The target is a 4'-phosphopantetheinyl transferase family protein from Achromobacter, possibly just one domain of it. Its binding site consists of strands and neighbouring loops, where the binder's first strand runs between two target strands.

Target sequence: MRVARSQPGATSLSHSGGHALLATARPGWKVGIDLEAIRPRSVEGLAQWVCSQAERDMLAALPEDARLLRFYQLWTLKEAFIKAAGLDFPADMALVGLQASPSGLALRSPRGSWGACSYRTGADWMASVVWQSPDGSAVDGLEPAWIGAAGCALPVVEMLGRWRTETA

Starting binder: MKLRNSPIRVYFFEIENVEDNLEPVALEDPDTGDTLYFAIDLVTDEILPVTDPYRDPETGKLRARVKRR

In silico complex, binder last:
């Protein structure tokens, strides 16, 4: 007798530095995730490539260590959206991310209503998760649930931001 | 949602088979207790369906065959 198991519902996978994150969503939902090991680097060239002018100005206004972390936050959000919304790298990277608002930072998302979270995990990784409900509505108070797979202990997970597409 | 019943879940795991391009995975669905099996293509990040999942009794490693192959 054979036991066949299909893939989970909507999924998105990212791995970096021997760690892996698999985001899953209930049927009808969209989800995207990106995980990057944080490494010292000059971010100006990459930012010219993938960030909007507003995002580049945001980065330029930050001290170097905060600039590196903000860049990884932007990068992982953008990659997560590319995966979840079927966008093109690098042409669409500047179209999604974060923007300044009176309340601090607001999500710049693809069309529709999206949610997003970004996290620092352990000492050395940045992760972002994005999602869309099946009817396109925002879900109040939604947070992704973190689970250690196969009995793995979770690393420390620090949420750096949570956003929803603003409604007009 | 602070509970494991969020419509969005993030599973953390470590890559055990860095020398192979495929990583078999077993996850427990926290709502039902059912085990979900699949394989990950480590080069493409694709999730692949599998058949015949089992734990190798000598090594403890999860094994499975990719269904679409």

Every structure and binding effect described here is computed, not measured. Edits always name binder residues, and the template is the best design so far, initially the starting binder.

## Trial 1

R9Q+V10H+F13A alters the first strand, where binder R9 touches target I147, V10 sits among target L21, I33, V129 and W146, and F13 meets target A20 and A149. Predicted affinity is far lower. No reliable pose emerges. A polar histidine probably suits the greasy pocket poorly, though the other edits may contribute.

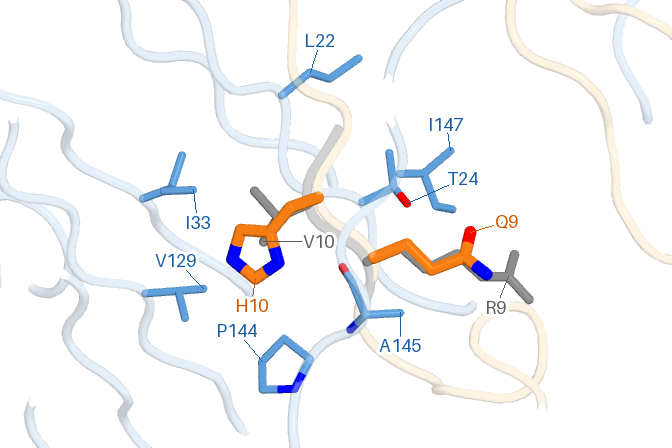
V10H and R9Q near target I33, V129 and I147, with old side chains gray, new ones orange and target residues blue. Here and below, any dashes link polar atoms that lie close in one sampled model; the discussion ignores those that don't recur across predictions.

## Trial 2

R4Y+V10I+Y11F revisits that pocket, along with binder R4, which grazes target A145, and Y11, which lies against target T24 and I147. Predicted affinity is essentially unchanged. Binder Y4 reaches target I147, I10 adds target P144, and F11 adds target A149. Keeping the pocket residue hydrophobic and the ring aromatic seems tolerable.

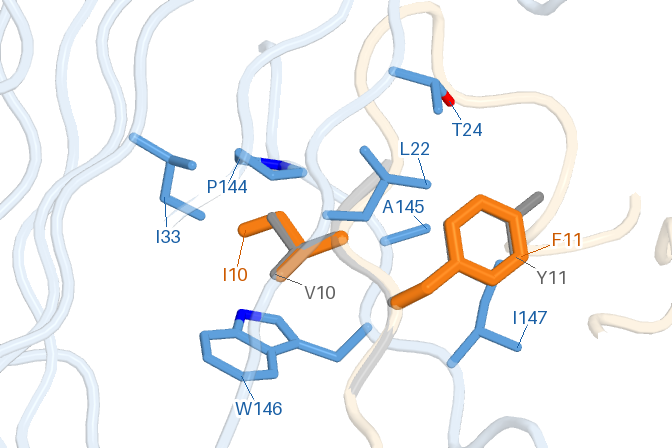
V10I and Y11F beside target T24, I33, W146 and I147.

## Trial 3

F13L+L42M replaces the binder ring facing target A20 and A149 and the leucine against target H15. The score holds steady. Both newcomers keep those contacts, suggesting that position 13 does not need a ring.

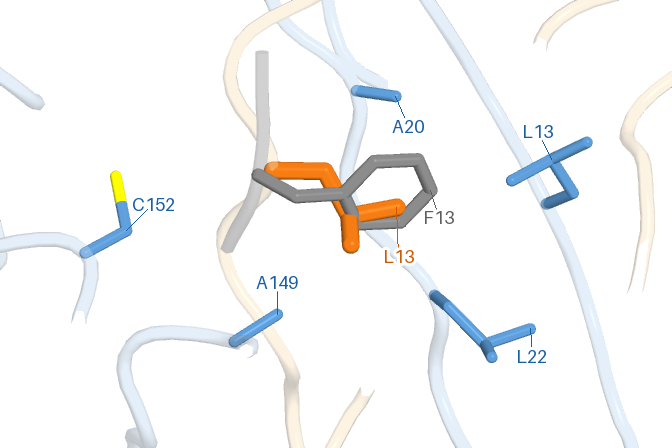
F13L near target A20, L22 and A149.

## Trial 4

In E14H+I15L, the binder's old glutamate skims target G18, H19 and C152, while its isoleucine rests on target G18 and A20. Binding is predicted to stay much the same. Binder H14 engages target C152 and L15 reaches target H15, but losses elsewhere, including a hydrogen bond to target H15, may offset this.

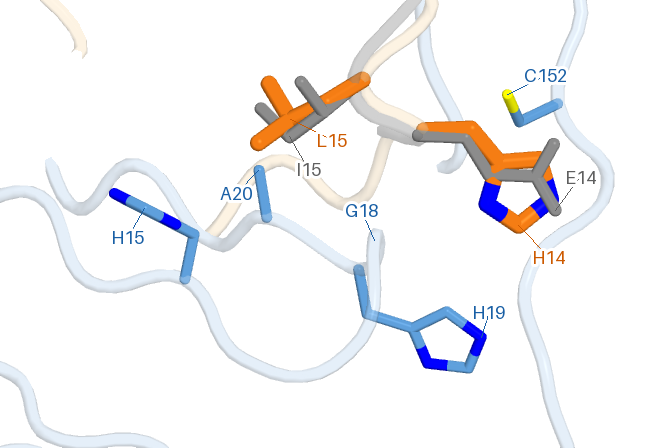
I15L and E14H beside target H15, G18, A20 and C152.

## Trial 5

S6E+F13R+L48Y changes binder S6, hydrogen-bonded to the target E143 backbone, F13 beside target A20 and A149, and L48, which has no lasting contact. The combination is predicted to impair binding. Binder E6 trades the hydrogen bond for contact with target A145, and R13 keeps only its backbone bond. Charge may be unwelcome on that nonpolar patch.

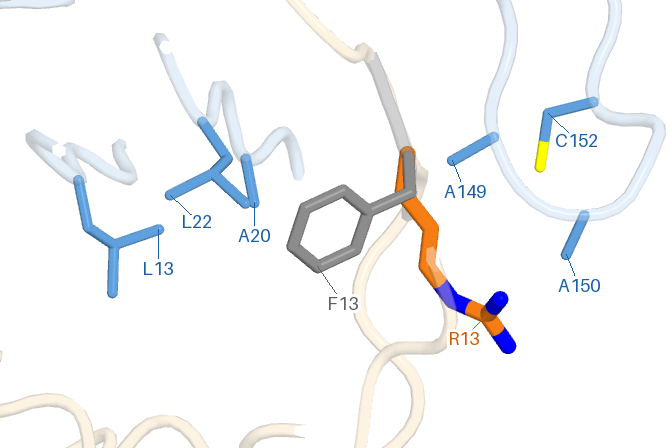
F13R near target A20, L22 and A149.

## Trial 6

R9P+F13L edits binder R9, which bonds to the target T24 backbone and touches I147, and again the ring beside target A20 and A149. Predicted affinity hardly moves. Binder P9 keeps the bond and leans on target T24, while L13 retains its contacts. The preceding loop releases target R26, perhaps balanced by gains nearby.

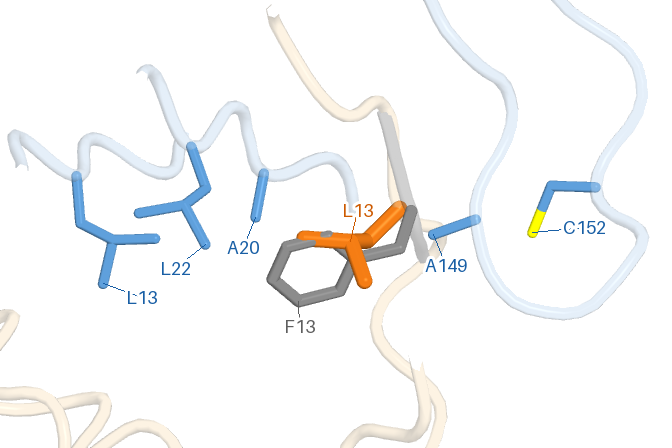
F13L among target L13, A20 and A149.

## Trial 7

M1S+L42N alters the binder's first residue, which has no stable target contact, and the leucine that touches and hydrogen-bonds to target H15. The design scores level with the template. Neither new residue holds the target, so that contact appears dispensable.

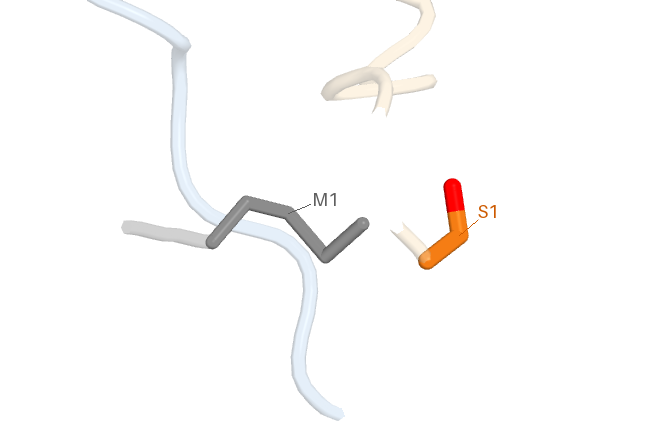
M1S, with the old binder overlaid on the new pose and no target residue near enough to draw.

## Trial 8

N5Q+P7I concerns the leading loop, where both binder residues hydrogen-bond to target R26 and P7 nestles against target R26, W29 and L142. No real change in affinity is predicted. Binder Q5 loses its bond, but I7 reproduces the proline's contacts, which may matter more.

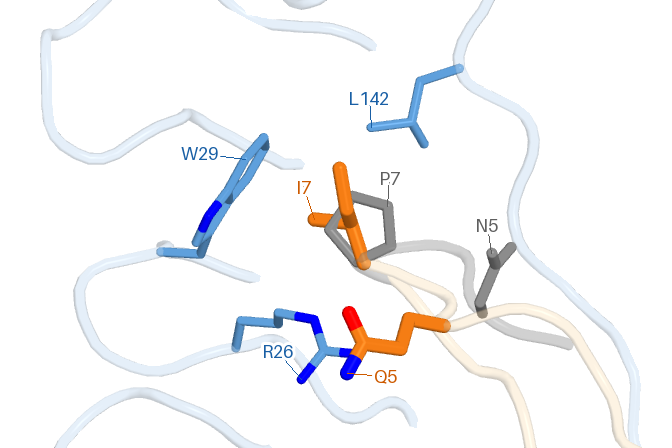
P7I and N5Q beside target R26, W29 and L142.

## Trial 9

F12V+E14L replaces binder F12, enclosed by target H19, L21, C152, L154 and P155, and the loosely engaged E14. Predicted binding remains comparable. Binder V12 gives up target H19 and C152 but gains W146, while L14 picks up the abandoned pair, plausibly compensating.

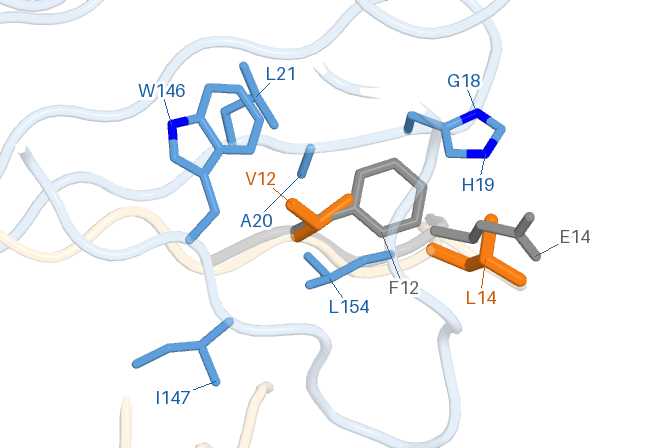
F12V and E14L near target H19, L21, W146 and L154.

## Trial 10

R9Y+F13I swaps the binder arginine on target I147 and the phenylalanine on target A20 and A149. Predicted affinity is higher, and this design becomes the template. Binder Y9 spans target A145 and I147, while I13 keeps target A20. The ring may cover nonpolar surface better, and branched isoleucine favors strands, but neither edit is tested alone.

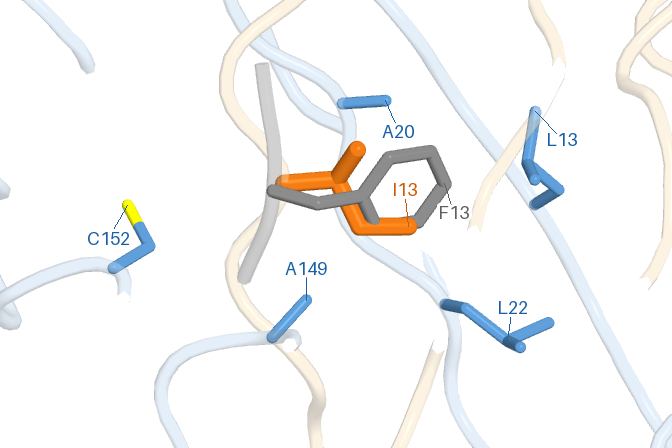
F13I near target A20, L22 and A149.

## Trial 11

I15V+L42Y+K67H changes binder I15, against target H15, G18, H19 and A20, L42, against target H15, and K67, off the interface. The result is inferior by the score. Binder V15 loses target H15 and A20, while Y42 touches target H15 without the former hydrogen bond. Valine may be too short here.

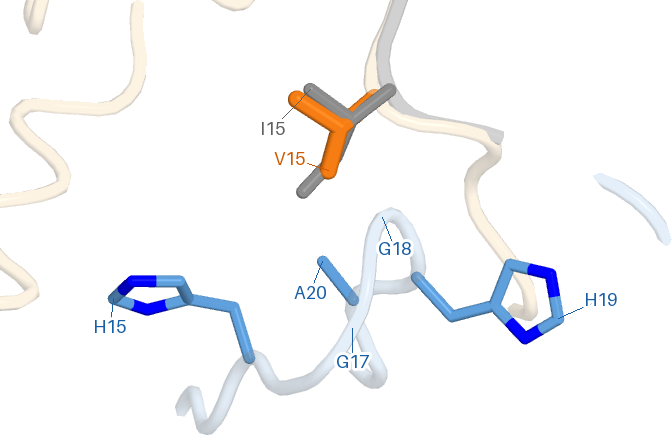
I15V beside target H15, G18, H19 and A20.

## Trial 12

P7L+A26L+I47W involves binder P7, on target R26, W29 and L142, A26, brushing target A149 and A150, and I47, brushing target T11, L13 and L22. This set is predicted to impair binding severely. Binder L7 leaves target R26 and reaches V139, L26 engages target A150, and W47 only grazes target T11. Since trial 6 tolerates losing target R26, the added bulk may instead be disturbing the binder's own sheet.

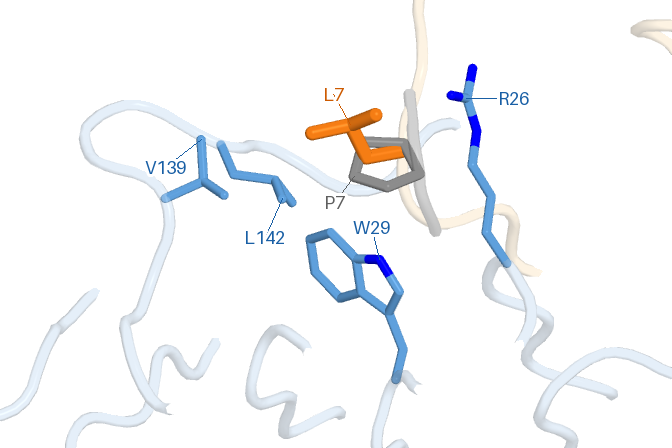
P7L near target R26, W29, V139 and L142.

## Trial 13

S6V+L27A+D45E edits binder S6, now loosely engaged, L27, on target A149, and D45, which touches target L13 and S14 and hydrogen-bonds to H15. Predicted affinity stays put. Binder V6 remains peripheral, A27 keeps its contact, and the longer E45 adds a salt bridge to target K83. Exposure to water may limit that bridge's worth.

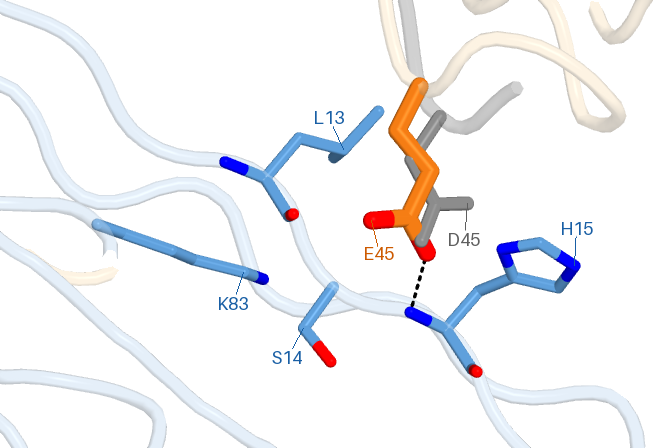
D45E with target L13, S14, H15 and K83.

## Trial 14

F12L+E14P+L42Y changes binder F12, in the pocket around target L21 and L154, E14, against target C152, and L42, against target H15. The design is superior by the score and becomes the template. The same side-chain partners remain, and Y42 loses a hydrogen bond, so contacts do not explain the gain. Proline may brace the strand's end, or leucine may fit more comfortably.

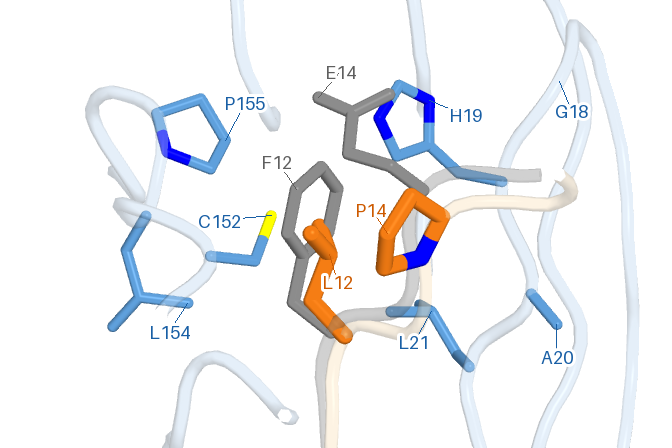
F12L and E14P beside target H19, L21, C152 and L154.

## Trial 15

Y9F+P14L+A26M replaces binder Y9, on target A145 and I147, P14, on target C152, and A26, just reaching target A150. Affinity is predicted to be much lower. Binder F9 keeps its contacts, L14 adds target H19, and M26 stays marginal, leaving the drop unexplained. Lost proline rigidity or crowding at position 26 could contribute.

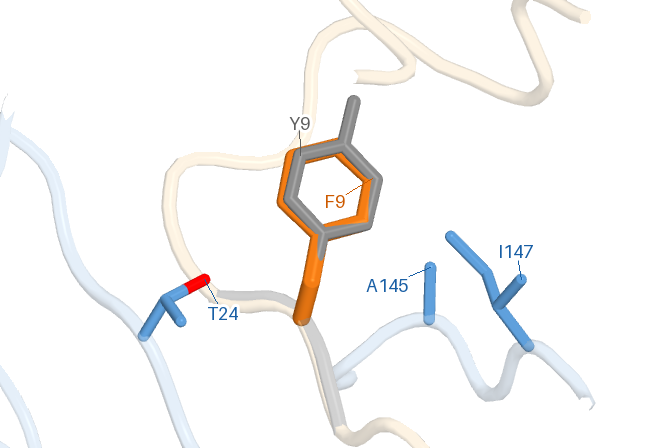
Y9F beside target T24, A145 and I147.

## Trial 16

L3R+I8R+Y11L alters binder L3, which lacks lasting contacts, I8, buried among target A25, W29, V31, W131, L142 and P144, and Y11, on target L22, T24 and I147. Predicted affinity is sharply lower. The pose shifts: binder R8 loses the hydrophobic pocket, R3 approaches the similarly charged target R26, and L11 exchanges target T24 for G148 and A149. Putting charge into that pocket is the likeliest cause, although it is not isolated.

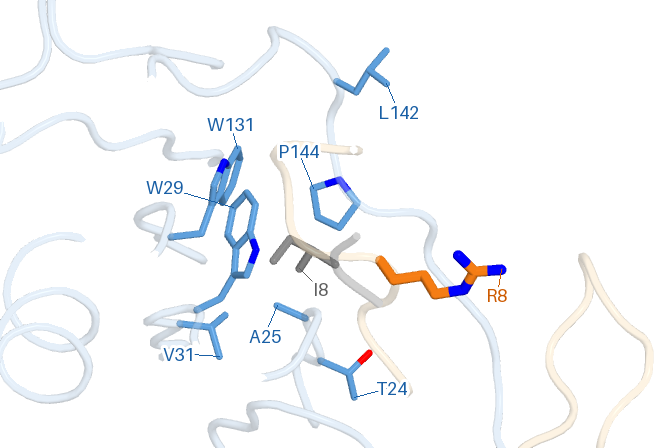
I8R near target W29, V31, W131 and L142.

## What the target asks of a binder

The best design, from trial 14, carries R9Y+F12L+F13I+E14P+L42Y. It has a confidently modelled interface and far higher predicted affinity than the start.

Final binder: MKLRNSPIYVYLIPIENVEDNLEPVALEDPDTGDTLYFAIDYVTDEILPVTDPYRDPETGKLRARVKRR

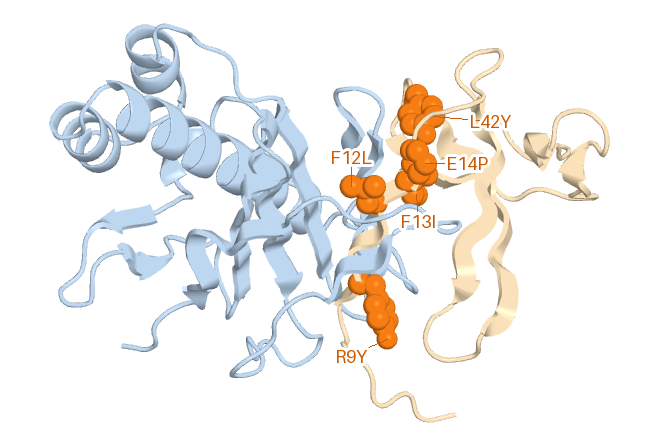
The final complex, with the target pale blue, the binder pale orange and changed side chains as orange spheres.

The predictions favor a binder strand whose backbone pairs with target A20 to T24 on one side and A145 to A149 on the other. Hydrophobic binder residues anchor it: isoleucine at 8 near target W131, valine or isoleucine at 10 near target I33, and leucine at 12 near target L21 and L154. The best design adds tyrosines at 9 and 11 over target I147, isoleucine at 13, proline at 14, and isoleucine at 15 against the target H15 to H19 stretch.

Binder positions 5 and 42 seem permissive, and an extra salt bridge from 45 brings no evident gain. The predictions caution against charged or polar residues at 8 and 10, arginine or alanine at 13, a shorter side chain at 15, and bulk at 26, though each was tested only alongside other edits.